# Redesigning a nanobody against a Pedobacter DUF2116 protein

The target is a DUF2116 family Zn-ribbon domain-containing protein from Pedobacter.

Target sequence: MSQINPENQKKCTFCSKILHGRSDQRFCNDTCRNTYNRHKRTAEKIKEHVNTPEIFRIIKKNYEILKKGRERPLDDNETIFTNTIDIMAQGFNPKFFTSITKDKSGMQWYCVFEMGFSIGDEYIYIKDFPEQGEV

Starting nanobody (the binder), numbered sequentially: QVQLVESGGGLVQPGGSLRLSCVDSRSILRDYINNWYRQAPGKERELVAALYTDGTTGYADSVKGRFTISRDNAKNTVYLQMRDLKPEDTAVYYCNLDRRMGGPRSPWGQGTQVTVSS

Predicted structure:
Amino acid sequence: MSQINPENQKKCTFCSKILHGRSDQRFCNDTCRNTYNRHKRTAEKIKEHVNTPEIFRIIKKNYEILKKGRERPLDDNETIFTNTIDIMAQGFNPKFFTSITKDKSGMQWYCVFEMGFSIGDEYIYIKDFPEQGEV
Amino acid sequence: QVQLVESGGGLVQPGGSLRLSCVDSRSILRDYINNWYRQAPGKERELVAALYTDGTTGYADSVKGRFTISRDNAKNTVYLQMRDLKPEDTAVYYCNLDRRMGGPRSPWGQGTQVTVSS
């Protein structure tokens, strides 16, 4: 068999050196094979989403906005409210939260950790759900 | 049609008290957030008290400790008890329901005038 045709020369799958062995050989040695397989497994893994750091910043900013003007947790029977235009102007982004819960009336709340928010027509209502901040 | 009717306003001296009433002809107060708003001349309407569906309450900082919102379900009425009234509380007071996201607001009633003057 002629080995003169460069297009038919077998090359190591990892380092591209010309192979001189059996026709089914794909690697120079175990090192090349093991390195190639390690790189392939790494390349096939699902990677962290590119927006992960930005989303964490948004969630942290949302928490600081909801916390603004408060020094302590709300009582179990207490709700506060703030104007929707004002909170949006501060950069509040209601798309991002950490959990969803229902109060005892069955009404749904979106929570950034323990701080639940409910969007009304002109105001955003804020109530604490301590259990939603636990891991 | 106007389905929320405010009453109980009037002229009162500083430090006085008034109780406002808001009657709902539809008997749906328990299903929504019940709010009291006020509008002073030349100012935008502002939320002063909220009664949430689970019974929790919230107040604007300017009225905290002086105003109390409550509801009598048998009478289909939400109240605003105002104490230690100040001239800056002078406004037309409105009630309305907050239906949260996606619903149209109920029409505003005529409101009830509160005037705090010496």

All structures and binding outcomes here are computed predictions, not assay results.

## CDR2 and CDR3 at the target's strands and loops

The first step, Y52Q/T57D in CDR2, results in stronger predicted binding. Y52 lay against the target's W109 and Y125 and hydrogen-bonded to S118. Q52 touches T79 and W109 instead, while the binder's A50 gains contact with Y125. Position 57 keeps its backbone hydrogen bonds to the target's N77 and T79, which need no particular side chain. Neither mutation can be credited alone, and both enter the incumbent, the best design so far.

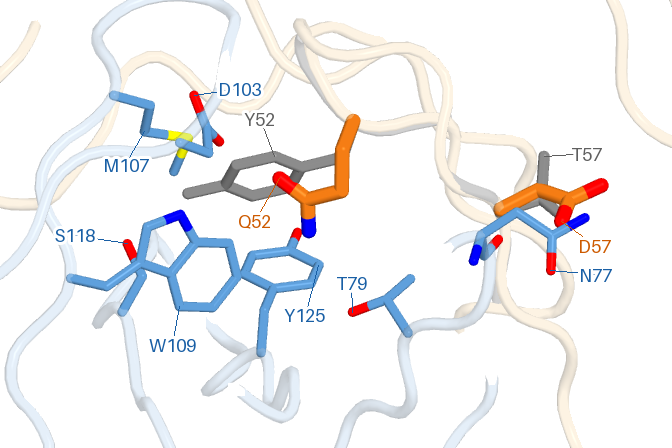
Y52Q/T57D near the target's N77, T79, W109 and Y125, with old side chains gray, new ones orange and target residues blue. In every panel, a dashed line is a polar contact in that particular model; only those that persist from model to model count as bonds in the text.

The D54P change seems to hurt predicted binding badly. D54 forms a salt bridge with the target's K127, despite sitting near the like-charged D103. With proline, no reliable pose emerges. Removing the charge and constraining the CDR2 backbone could both contribute, and D54 stays.

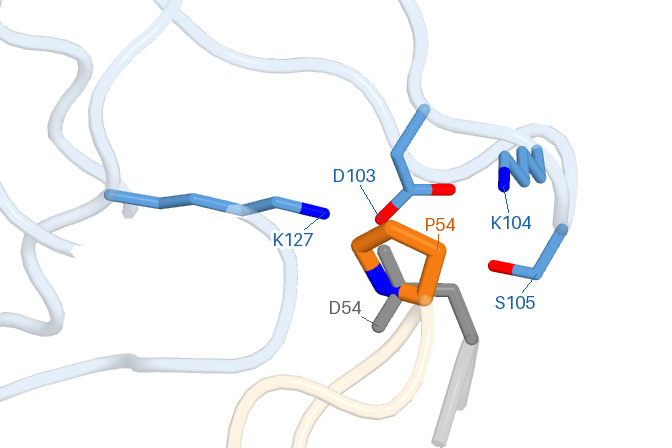
D54P laid onto the earlier pose, near the target's D103, K104 and K127.

What D98E does in CDR3 is sharply reduce modelled binding. D98 rests against the target's G120, D121 and Y125, hydrogen-bonding to Y125 and the D121 backbone. Glutamate retains those bonds but loses the packing on G120 and D121. Its extra methylene may fit this turn poorly in the present design, so D98 stays.

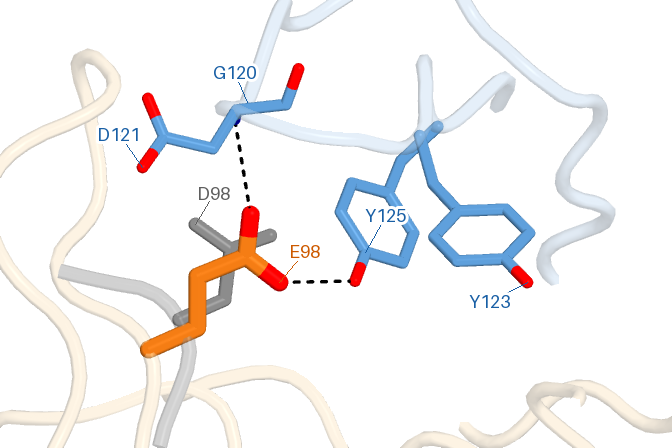
D98E beside the target's G120, D121 and Y125.

With T56S, the binder likely ranks above the incumbent in affinity. Both residues touch the target's N77, but serine also hydrogen-bonds to K127. Dropping the methyl group plausibly frees the hydroxyl to face the lysine. S56 is carried forward.

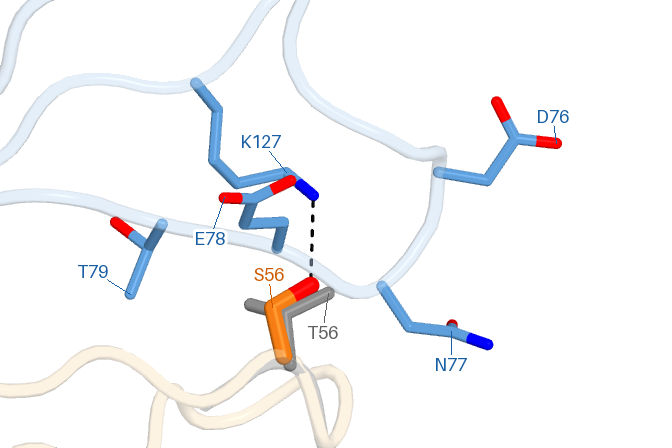
T56S near the target's N77, T79 and K127.

The D98N substitution greatly reduces predicted affinity. Asparagine is about the size of aspartate, yet holds none of its contacts steadily. The binder's I33 and N35 also lose the target's Y125, and gains elsewhere, at T79 and M107, do not compensate. The carboxylate seems to matter as a hydrogen-bond acceptor, even beside the target's acidic D121. D98 is retained.

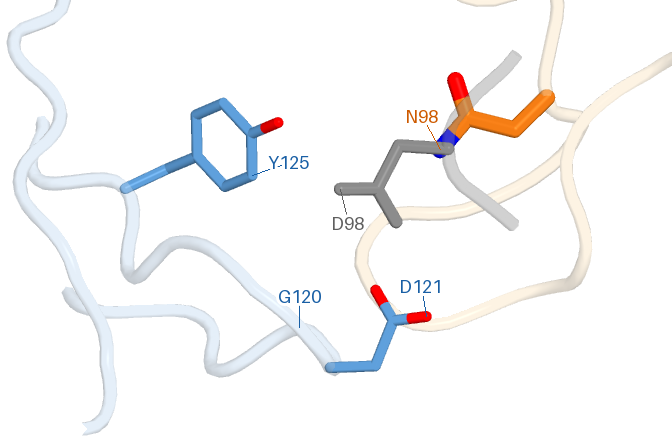
D98N beside the target's G120, D121 and Y125.

The next step, Q52L, strengthens computed binding. Leucine keeps glutamine's contacts with the target's T79 and W109 and adds Y125 and K127. A branched hydrocarbon probably suits these aromatic rings and the lysine's aliphatic stem better than an amide does. The binder's T53 loses contact with the target's M107, and its R105 loses a salt bridge to E122, but L52 joins the incumbent.

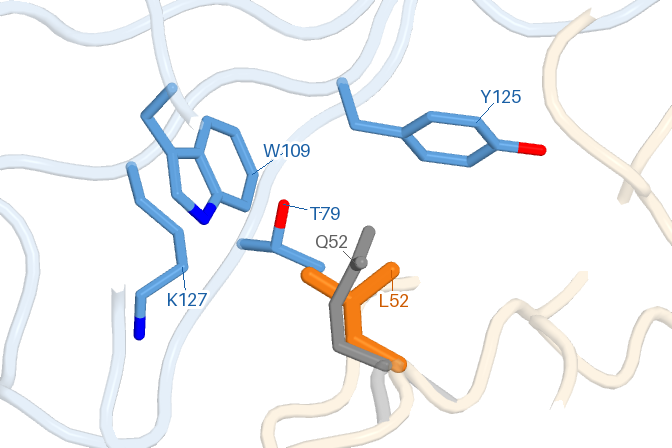
Q52L among the target's T79, W109, Y125 and K127.

## CDR3 and the turn around the target's D121

The D98E/R99P change seems to do little to predicted binding. E98 keeps the hydrogen bond to the target's Y125 but loses the one to the D121 backbone. R99 only grazed D121, and P99 has no stable partner. Elsewhere, the binder's Y37 reaches the target's E122 and Y123, and its R100 bonds to the backbone of the target's S105. These gains may explain why glutamate is tolerated here. However, CDR2 has also changed since D98E was tried alone, so proline cannot be credited with a rescue. The incumbent stands.

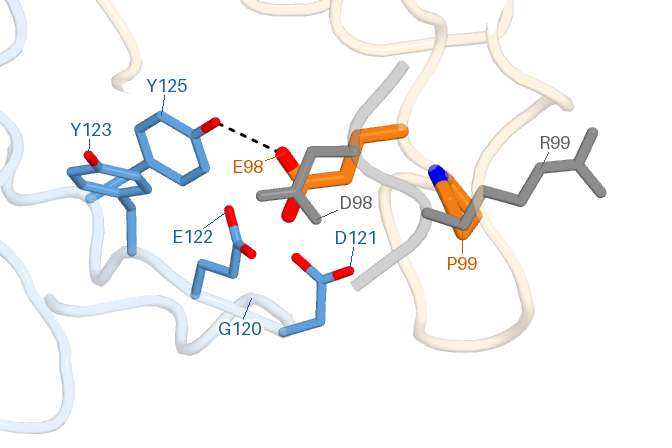
D98E/R99P near the target's G120, D121, E122 and Y125.

What R99W does is lower expected binding. Tryptophan finds no lasting contact to replace arginine's light touch on the target's D121. The neighbouring D98 stops packing on that residue, although the binder's Y37 gains Y123. The bulky ring may disturb how CDR3 meets the turn, and R99 stays.

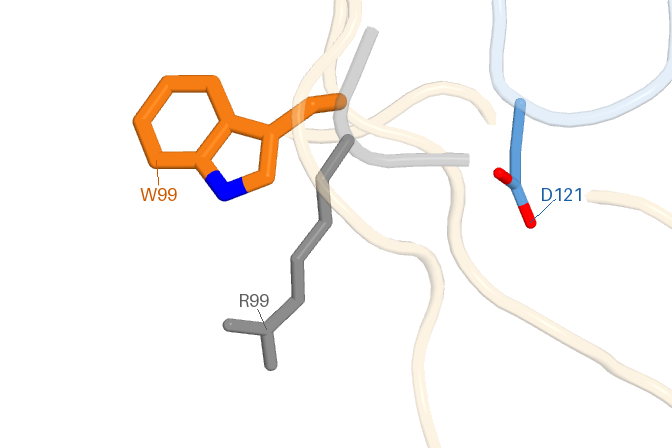
R99W near the target's D121.

## CDR2 and CDR1 on the target's strand face

With G58M, the binder likely falls below the incumbent in affinity. G58, in CDR2, just brushes the target's T79 and F81. M58 contacts the target's S105 and M107, but in a different binding pose. This suggests that the original arrangement lacks room for a long side chain. Glycine is kept.

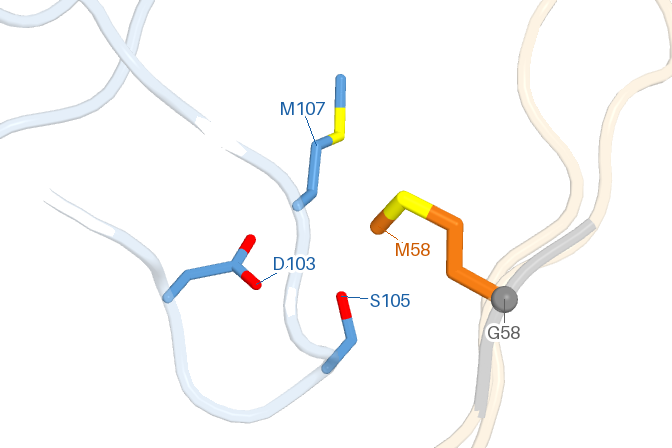
G58M near the target's S105 and M107, with the old binder laid onto the new pose.

The L52F substitution severely reduces predicted affinity. Leucine fits among the target's T79, W109, Y125 and K127, whereas phenylalanine yields no trustworthy pose. Hydrophobicity alone is apparently insufficient, and a rigid ring may fit less well. The starting tyrosine did dock, though, so rings are not simply excluded. L52 stays.

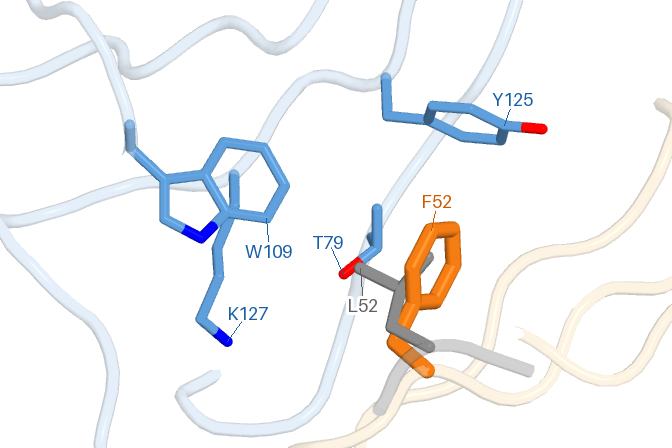
L52F near the target's T79, W109, Y125 and K127.

In CDR1, I33R leaves modelled binding about where it was. Isoleucine touches the target's M107 and Y125. Arginine keeps Y125 and hydrogen-bonds to S118, while the binder's T53 picks up M107. This looks like an even trade, and the incumbent keeps I33.

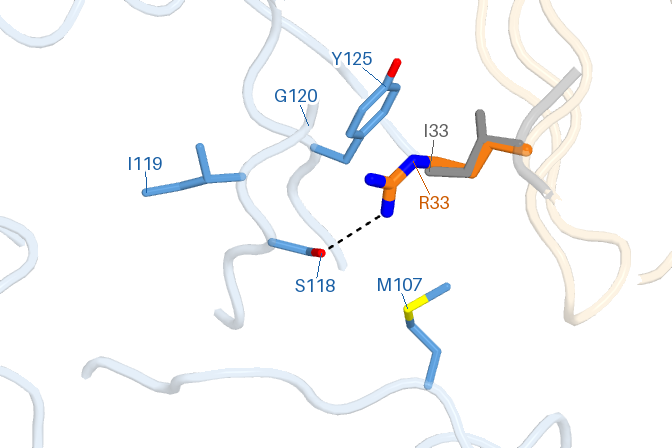
I33R near the target's M107, S118 and Y125.

## The three CDRs across the interface

The D54P/D98A change seems to damage predicted binding heavily. It removes the salt bridge to the target's K127 along with the hydrogen bonds to D121 and Y125. The binder docks differently, with P54 on the target's G120 and A98 on F81. Their effects cannot be separated, although D54P was already costly alone. Both aspartates stay.

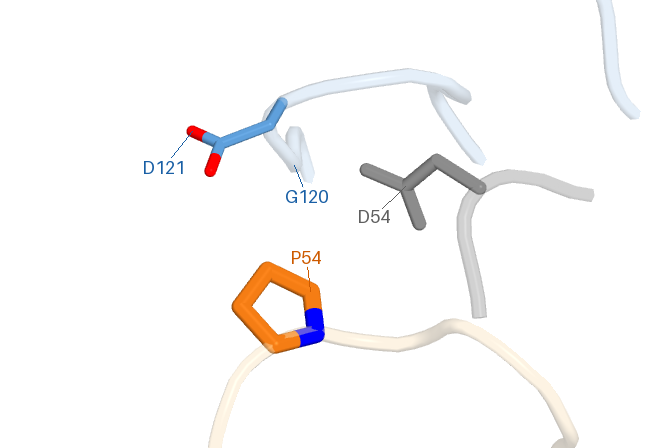
D54P near the target's G120 and D121, with the old binder laid onto the new pose.

What L52W/T53N does is cut expected binding steeply. L52 nestled beside the target's W109 and Y125, and T53 hydrogen-bonded to the target's S105. The variant has no dependable pose. Crowding by tryptophan would agree with the L52F result, but asparagine may contribute too. Neither is adopted.

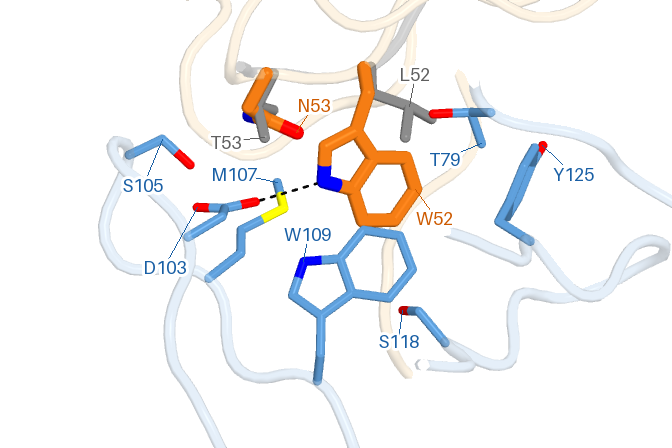
L52W/T53N near the target's T79, S105, W109 and Y125.

With I33M/G58L, the binder likely ranks far below the incumbent in affinity. I33 lay on the target's M107 and Y125, and G58 skimmed T79 and F81, but the variant cannot be placed with confidence. Given the earlier results with I33R and G58M, bulk at 58 is the likelier cause, though this step does not isolate it. The incumbent is unchanged.

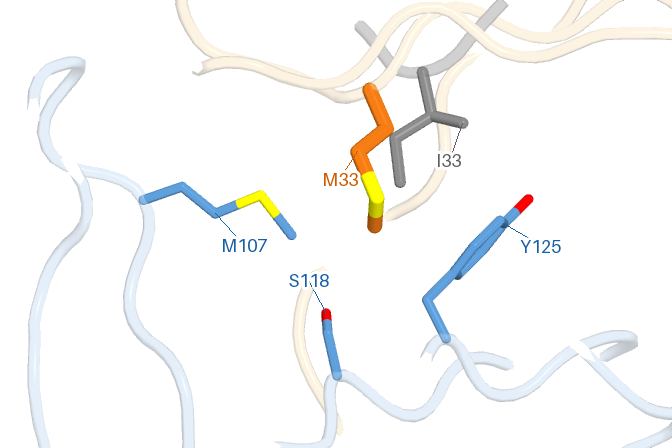
I33M near the target's M107, S118 and Y125.

The Y59Q substitution in CDR2 greatly reduces predicted affinity. Y59 makes only glancing contact with the target's F81, and glutamine makes no steady one. Yet the pose shifts, and the binder's A50, L52 and D54 lose their packing on F81, K127 and K104, respectively. Direct contacts do not explain so large an effect; the tyrosine may support the shape of CDR2. Y59 stays.

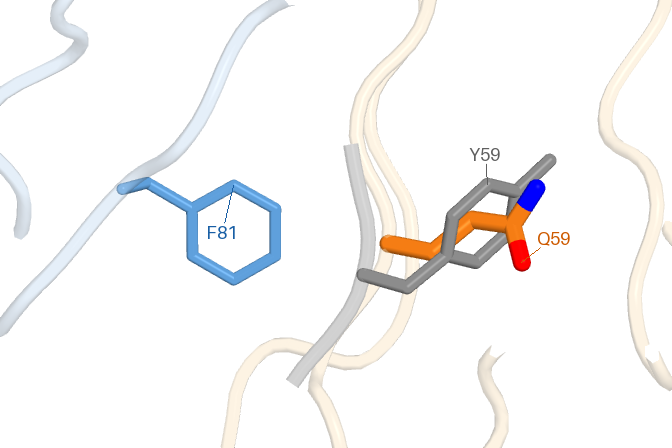
Y59Q near the target's F81.

## The whole interface

The best design carries Y52L/T56S/T57D relative to the start. It is predicted to bind far better, with a confidently modelled interface.

Final sequence: QVQLVESGGGLVQPGGSLRLSCVDSRSILRDYINNWYRQAPGKERELVAALLTDGSDGYADSVKGRFTISRDNAKNTVYLQMRDLKPEDTAVYYCNLDRRMGGPRSPWGQGTQVTVSS

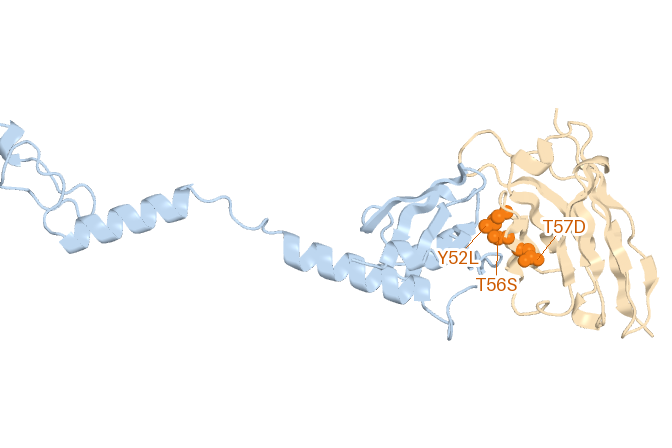
The final complex, with the target pale blue, the binder pale orange and side chains that differ from the start as orange spheres.

The predictions favor a binder that surrounds the target's Y125, packing against it with I33, A50 and L52 and hydrogen-bonding to it with N35 and D98. Position 52 does best with leucine, a medium-sized aliphatic residue that also reaches W109. Position 33 accepts isoleucine or arginine. Framework residues L47 and A60, which were not varied, cover the target's F81.

Around this patch, the models favor short polar side chains: aspartate at 54 and serine at 56 for the target's K127, and aspartate at 98 for the D121 turn. Position 57 contributes through its backbone, pairing with the target's N77 and T79.

The predictions argue against large rings at 52, proline at 54, bulk at 58, tryptophan at 99 and loss of the carboxylate at 98, where even glutamate is tolerated only alongside other changes. They also favor keeping G58 and Y59, which hardly touch the target yet appear to help hold the pose.